Side-chain replacements in a nanobody against a PqqD family protein

The target is a PqqD family protein from Hyphomicrobiales, or possibly one domain of it: MLDLSTMVKKSAAQVSCVLNEEVAVLNVERALYFGLQGVGAYVWDRLEEPRSVAEICDDVLANFDVPPDVCQRDVMGFLDSLSEAGLIETVRA

The starting nanobody, numbered sequentially along the chain like the target, is: QVQLQESGGGLVQPGGSLRLSCAASGSLSSFSTIGWYRQAPGKQRELVAAIFRLGADAYADSVKGRFTISRDNAKNTVYLQMNSLKPEDTAVYYCTARPSYEEDPYWGQGTQVTVSS

Predicted complex (target, then binder):
């Protein structure tokens, strides 16, 4: 379960590239394809280095016009989905 | 509490197309994940396609390029366009919607898709 202090980064089990203005991410072990656009592609780009959930939320708030509570809910839900799909790794404090 | 109702299933020949629809009794824009799973006889239910928050979607590799998930928030409806259908696509297709990442998803009743000549 993620919280604001949880550090996340891209998993070693994924490959990704930009394809037709979309970030394509493949989990090579599960044969699942993910297409990321908009805010999702932006968040993904931030995860080359470990980031806390709070930092990711702050970055989204600085670059997109969204309410803070909506941002936190949506970022956390998105990151949880990526973690369940094996596309990111989480670190607990 | 949220009801999901699928439609658009049926019998189709290999290479054909179908469009599945899923109408929701509540607003789909508030859900963290919406999508489609399928279950063939004797097999486990598997993810076909899903829309996540923040502009992300997912597809099983076996359907990527042939199936397209979309939604119409004004109609509270999610669609699955299925092209180039194959016999192995035969299954009951279920619409799903998850309110938040901590909650179990709601499921529809399912619609049968049969691909046979």
């Amino acid at each position: 379960m993620l919280d604001l202090s949880t550090m996340v980064k891209k998993s070693a089990a994924q490959v990704s590239c930009v394809l037709n203005e979309e970030v394509a991410v493949l989990n090579v072990e599960r044969a699942l394809y993910f297409g990321l656009q908009g805010v999702g592609a932006y968040v993904w780009d931030r995860l080359e280095e470990p980031r806390s959930v709070a930092e990711i939320c702050d970055d989204v708030l600085a670059n997109f016009d969204v309410p803070p509570d909506v941002c936190q809910r949506d970022v956390m839900g998105f990151l949880d989905s990526l973690s369940e799909a094996g596309l990111i790794e989480t670190v607990r404090a | 509490q949220v009801q999901l109702q699928e439609s658009g299933g049926g019998l189709v020949q290999p290479g054909g197309s179908l469009r599945l629809s899923c109408a929701a009794s509540g607003s789909l824009s508030s859900f963290s994940t919406i999508g489609w799973y399928r279950q063939a006889p004797g097999k486990q239910r598997e993810l076909v396609a899903a829309i996540f928050r923040l502009g992300a979607d997912a597809y099983a590799d076996s359907v990527k390029g042939r199936f397209t998930i979309s939604r119409d928030n004004a109609k509270n409806t999610v669609y699955l366009q299925m092209n180039s259908l194959k016999p192995e696509d035969t299954a009951v297709y279920y619409c799903t919607a998850r309110p938040s990442y901590e909650e179990d998803p709601y499921w529809g009743q399912g619609t049968q898709v049969t691909v046979s000549s």

Every structure and effect described here comes from computational prediction, and none is measured.

What happens when the nanobody receives A56V+Y101V? The variant ranks worse than the starting design, which stays as the baseline. Valine adds branched bulk at position 56 in CDR2 and takes the place of an aromatic ring at position 101 in CDR3. Neither design has a reliable placement on the target, so contacts cannot explain the drop or assign it to either replacement.

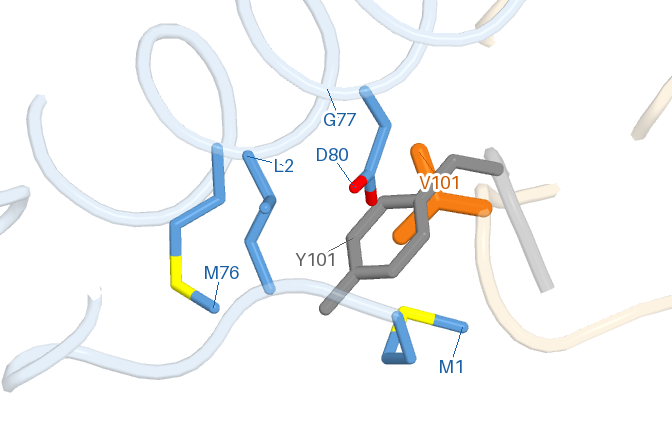
Y101V is shown with target residues L2, M76, G77 and D80, with the old side chain in gray, the new one in orange and the target's residues in blue. Throughout, dashed lines are the polar contacts of just the one model drawn; the text counts only contacts that most of the models share.

How does F52H+Y101F fare? It comes out behind in the prediction, and the baseline is unchanged. Histidine puts a smaller, polar ring at position 52 in CDR2, while phenylalanine keeps the ring at 101 but lacks its hydroxyl. The binding position remains uncertain, and the pair's result is no verdict on either replacement alone.

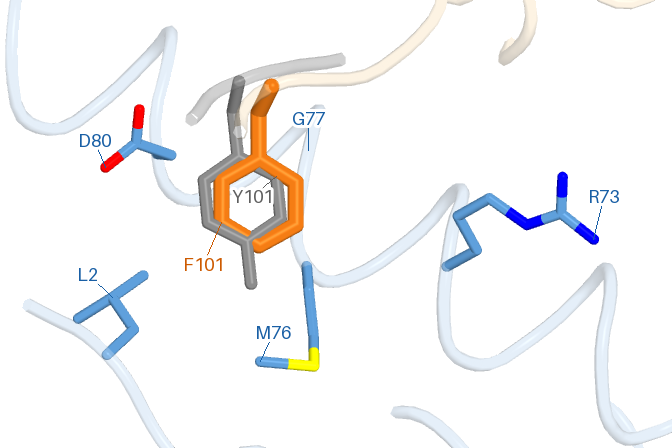
Y101F is shown with target residues R73, M76, G77 and D80.

What does L54P do in CDR2? This variant is predicted to bind more weakly and is set aside. Proline shortens the hydrophobic reach of leucine, restricts the backbone and removes its amide hydrogen. Any of these could matter in a binding loop, but there are no dependable contacts to distinguish them.

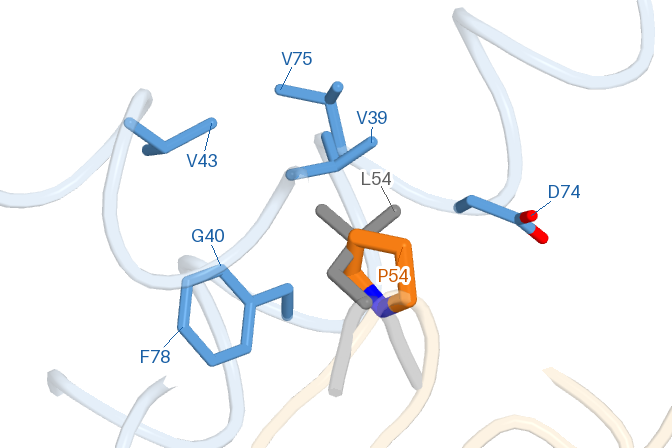
L54P is shown with target residues V39, G40, D74 and F78.

What is the effect of Y101L by itself? It ranks worse, so the nanobody keeps its tyrosine. Leucine is still hydrophobic but has neither a flat ring nor a hydroxyl. The cost belongs to this one CDR3 replacement, though its cause is unclear while the model cannot settle on a complex.

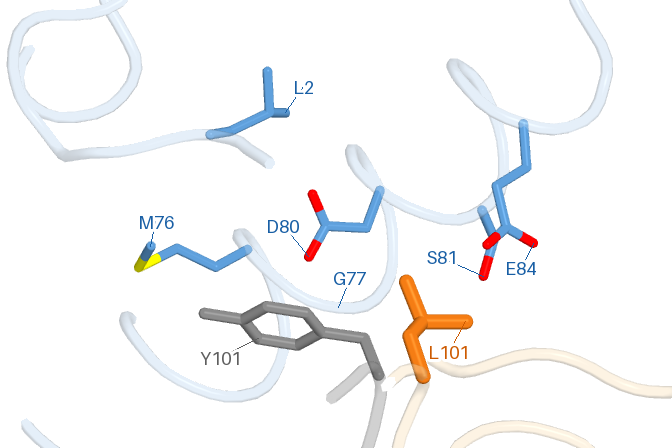
Y101L is shown with target residues M76, G77, D80 and E84.

Where does R53F leave the design? The prediction is about level with the baseline, and the replacement is not kept. Exchanging a flexible, positive side chain in CDR2 for a neutral aromatic one is a substantial chemical change. With both designs uncertainly placed, however, the tie says little about what the nanobody's R53 might do in a well-defined interface.

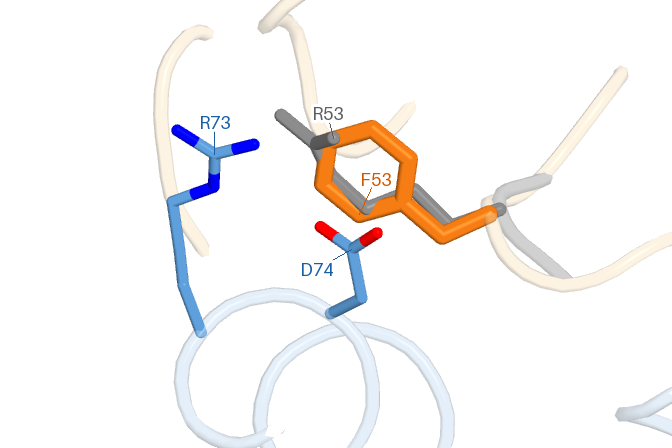
R53F is shown with target residues R73 and D74.

What about R53K+L54I? This pair ranks about the same as the baseline, which stays in place. Both CDR2 replacements are conservative: lysine retains the positive charge, and isoleucine retains leucine's size and hydrophobicity while branching closer to the backbone. That similarity may account for the tie, but no trustworthy contacts are available to support the idea.

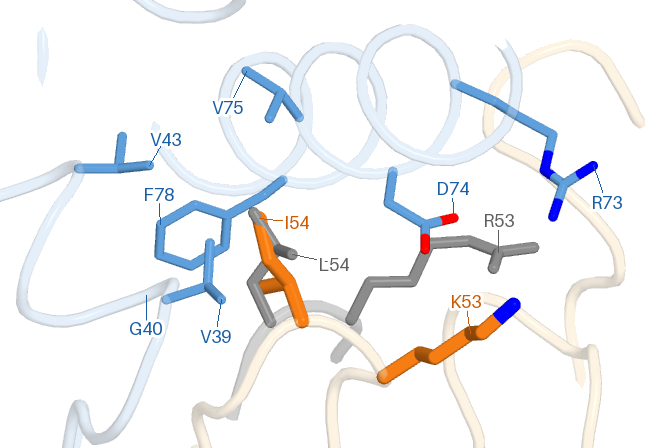
R53K+L54I is shown with target residues V39, G40, R73, D74 and F78.

How does the nanobody respond to D57G? It falls behind in the prediction, and D57 is retained. Glycine removes a negative charge from CDR2 and gives the backbone more freedom. A looser loop can be costlier to order on binding, although that is only a possibility here because the docking is unresolved.

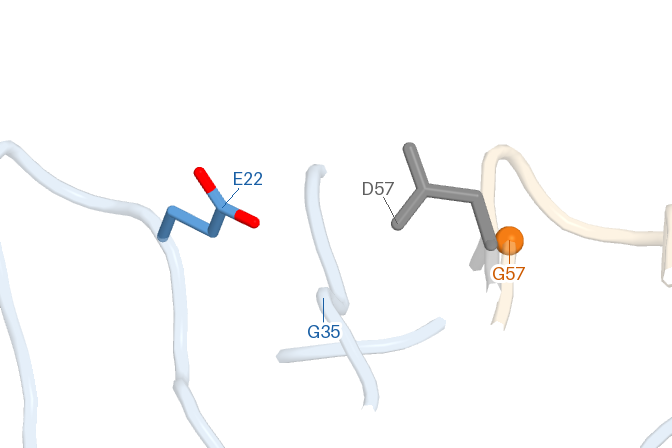
D57G is shown with target residues E22 and G35.

What comes of L54V+A56L? Predicted binding is weaker, and neither replacement is carried forward. Together they shift hydrophobic bulk along CDR2, trimming it at 54 and adding it at 56. The model offers no firm arrangement in which to look for a gap or a clash, so either position could be responsible.

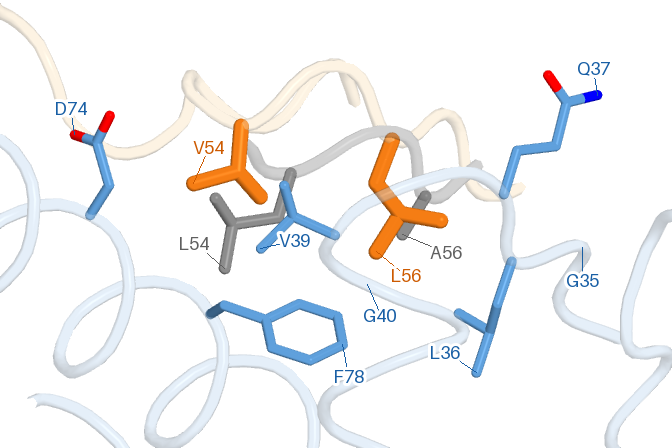
L54V+A56L is shown with target residues L36, Q37, V39, G40 and F78.

How does F52Q compare with the baseline? It ranks worse and is dropped. Glutamine can form hydrogen bonds, but it gives up the broad, rigid face of phenylalanine in CDR2. The ring may be useful at this position, an inference from chemistry alone since the interface is still undefined.

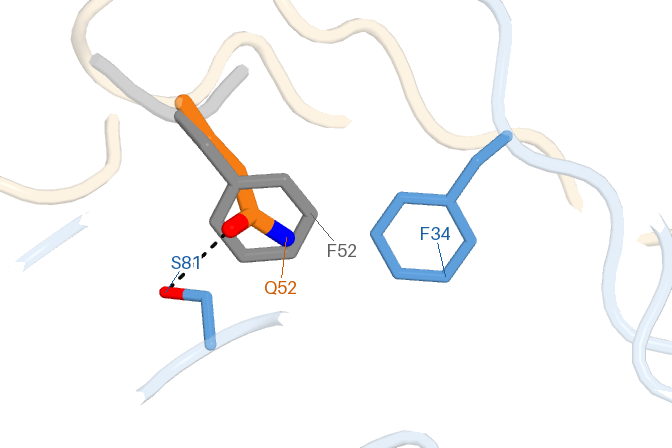
F52Q is shown with target residues F34 and S81.

What follows from T33L+Y101A? The variant comes out behind in the prediction, leaving the starting design as the baseline. In CDR1, a small side chain with a hydroxyl becomes a larger, purely hydrophobic one, and in CDR3 tyrosine is cut back to a methyl group. Their effects cannot be separated, and no reliable contacts account for the result.

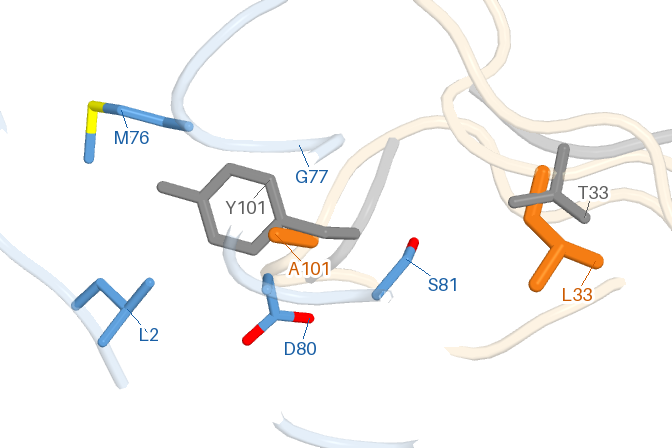
T33L+Y101A is shown with target residues M76, G77, D80 and S81.

What does A58S do to the starting design? It ranks worse, so alanine stays. Serine adds only a hydroxyl to this small CDR2 side chain, making it more polar. Whether that group finds a partner or is buried without one cannot be judged from such an uncertain complex.

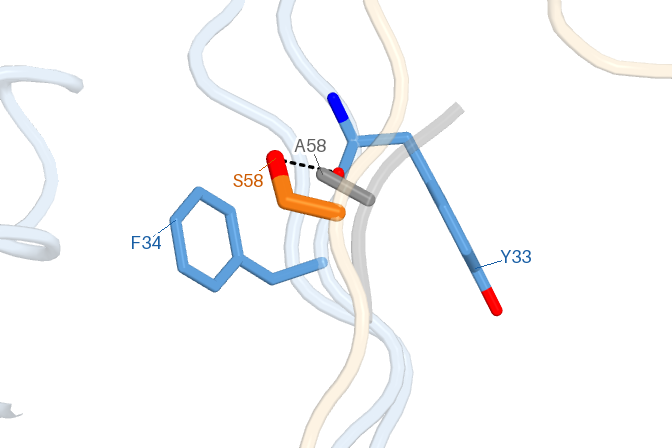
A58S is shown with target residues Y33 and F34.

What is the result of R98K in CDR3? The variant is predicted to bind more tightly and becomes the baseline. The design with arginine has no dependable placement, whereas the nanobody's K98 now forms a salt bridge with E84 on a target helix. Both side chains are positive, so net charge does not explain the gain. Lysine is shorter and ends in a compact ammonium group, which may fit beside this acidic residue more readily than arginine's broad, flat tip. That remains an inference, since there are no reliable arginine contacts to compare.

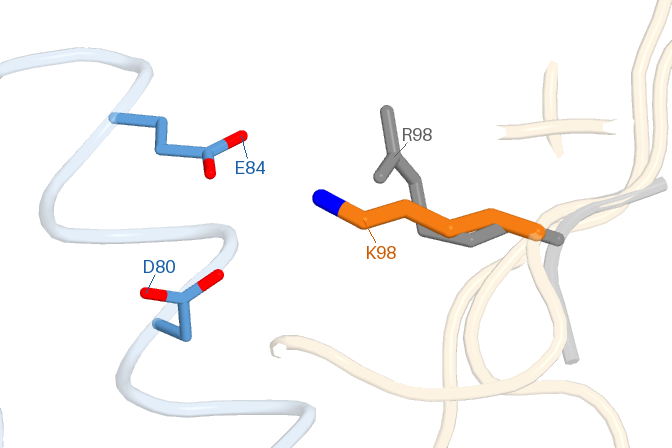
R98K is shown with target residues D80 and E84.

What happens when S32N+F52H is added to R98K? The variant comes out far ahead in the prediction, and both replacements join the baseline. In CDR1, the nanobody's S32 only grazes the target's G77, while the larger N32 rests against it. Glycine leaves the helix surface open, which plausibly lets a longer side chain reach in. In CDR2, H52 keeps the contacts that F52 makes with the target's F34 and S81 and adds a hydrogen bond to S81.

Histidine seems suited to this spot because it offers a ring to an aromatic neighbor and a polar nitrogen to a hydroxyl. Still, neither replacement is tested alone, so the gain belongs to the pair. F52H also appears in the earlier variant with Y101F that ranks worse, so its value may depend on the surrounding sequence.

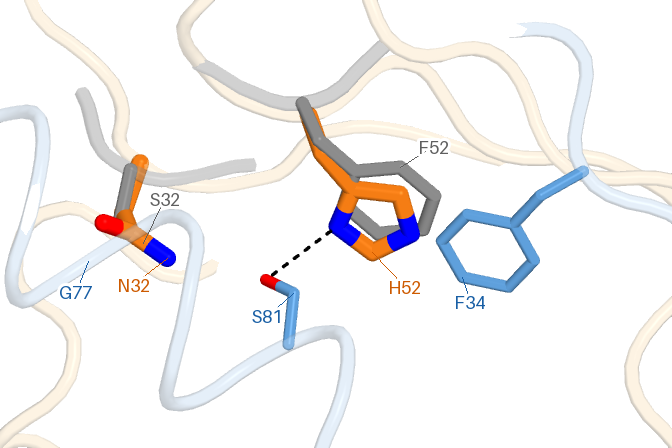
S32N+F52H is shown with target residues F34, G77 and S81.

How does A58S fare on the baseline carrying S32N+F52H+R98K? Here it ranks better and is carried forward. The nanobody's residue 58 lies against F34 on a target strand as either alanine or serine, and the differences appear elsewhere. The nanobody's T33 gains a hydrogen bond to the target's S81, and its R53 gains contact with the target's G77 and F78. Meanwhile, its L54 loses a backbone hydrogen bond with the target's G40.

These changes suggest a small shift in how the loops sit, since the serine has no new partner of its own. The same replacement ranks worse in the starting design, so a result obtained before the interface is defined need not hold afterward.

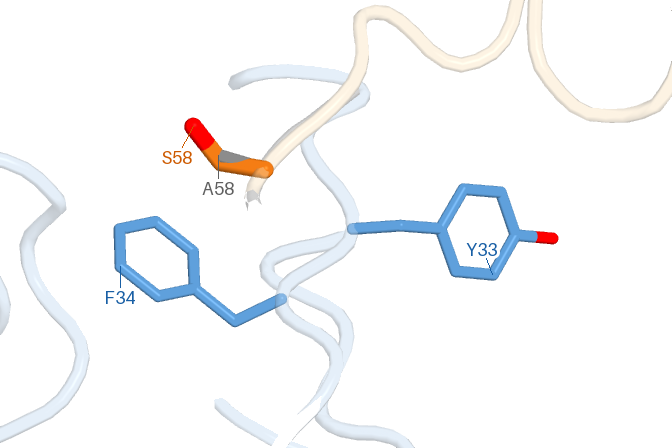
A58S is shown with target residues Y33 and F34.

What does Y101G change? The ranking is essentially unmoved, and the baseline keeps tyrosine. The nanobody's Y101 lies across M76, G77 and D80 on the target helix, whereas G101 gives up those contacts and just brushes the target's M1. The ring therefore seems to contribute little net benefit in this setting, or glycine's flexibility makes up for its loss. The contacts do not explain why this is tolerated when Y101L ranks worse in the starting design.

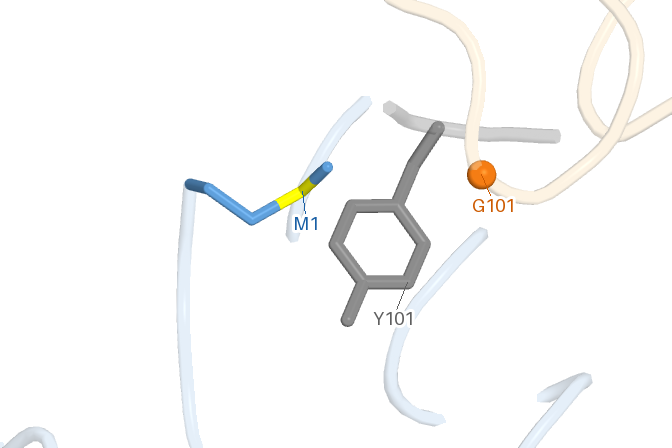
Y101G is shown with target residue M1, with the old binder laid onto the new pose.

Where does R53T+L54V rank? It ranks worse, and the baseline stands. The nanobody's R53 runs along the target's R73, D74, G77 and F78 and forms a salt bridge with D74, despite the nearby positive charge of R73. T53 avoids that like-charge pairing and hydrogen-bonds to the backbone of the target's D74 and F78, but it loses the salt bridge and packs only against D74. The nanobody's L54 contacts the target's V39, G40, D74, V75 and F78. The shorter V54 no longer reaches V75, though it restores the backbone hydrogen bond with G40.

Farther away, the nanobody's K98 loses its salt bridges to the target's D80 and E84. The lost ionic contacts and reduced packing plausibly outweigh the added hydrogen bonds. Neither replacement can be blamed alone, especially as R53F makes no clear difference in the starting design.

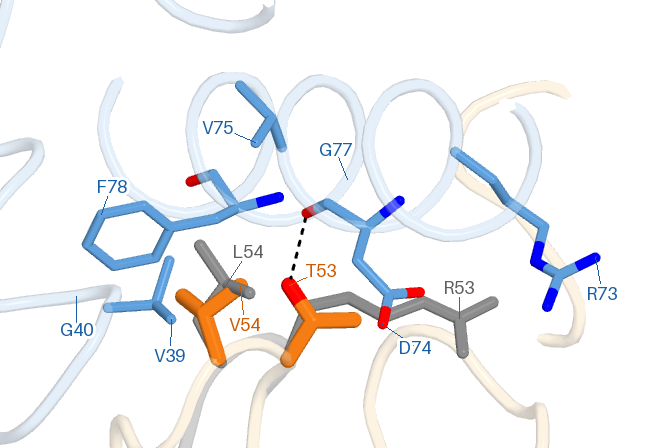
R53T+L54V is shown with target residues V39, G40, R73, D74, V75 and F78.

Which design is best overall? It is the one carrying S32N+F52H+A58S+R98K, which ranks far better than the start and has a confidently predicted interface. Its sequence is: QVQLQESGGGLVQPGGSLRLSCAASGSLSSFNTIGWYRQAPGKQRELVAAIHRLGADSYADSVKGRFTISRDNAKNTVYLQMNSLKPEDTAVYYCTAKPSYEEDPYWGQGTQVTVSS

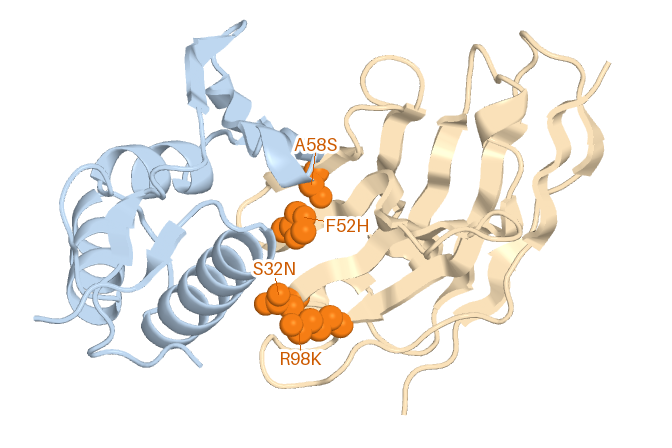
The whole final complex is shown with the target in pale blue, the binder in pale orange and the side chains that differ from the start as orange spheres.

What does this target want from a binder? Along the target helix from R73 to E84, the predictions favor charged and polar side chains that fit closely. The nanobody's K98 pairs with the target's D80 and E84, and its R53 pairs with D74. Its N32 sits against the target's G77 and hydrogen-bonds to that backbone, while its T33 and the polar ring of H52 hydrogen-bond to the target's S81. The nanobody's Y101 also covers this helix but appears dispensable in the final design.

Beside the helix, the predictions favor a leucine-sized hydrophobic side chain at nanobody position 54, against the target's V39, V75 and F78, with the small A56 also meeting F78. Along the target strand, the nanobody's D57, Y59 and D61 make backbone hydrogen bonds with G35, Y33 and A31, respectively. Serine is favored at 58, against the target's F34, once the other replacements are present. The framework contributes too, with L47 against the target's L32 and K64 against its Y33.

The predictions argue against shortening positions 53 and 54 together, even when that adds hydrogen bonds. With less certainty, because the evidence comes from poorly defined complexes, they also disfavor proline at 54, glycine at 57, glutamine at 52 and leucine at 101.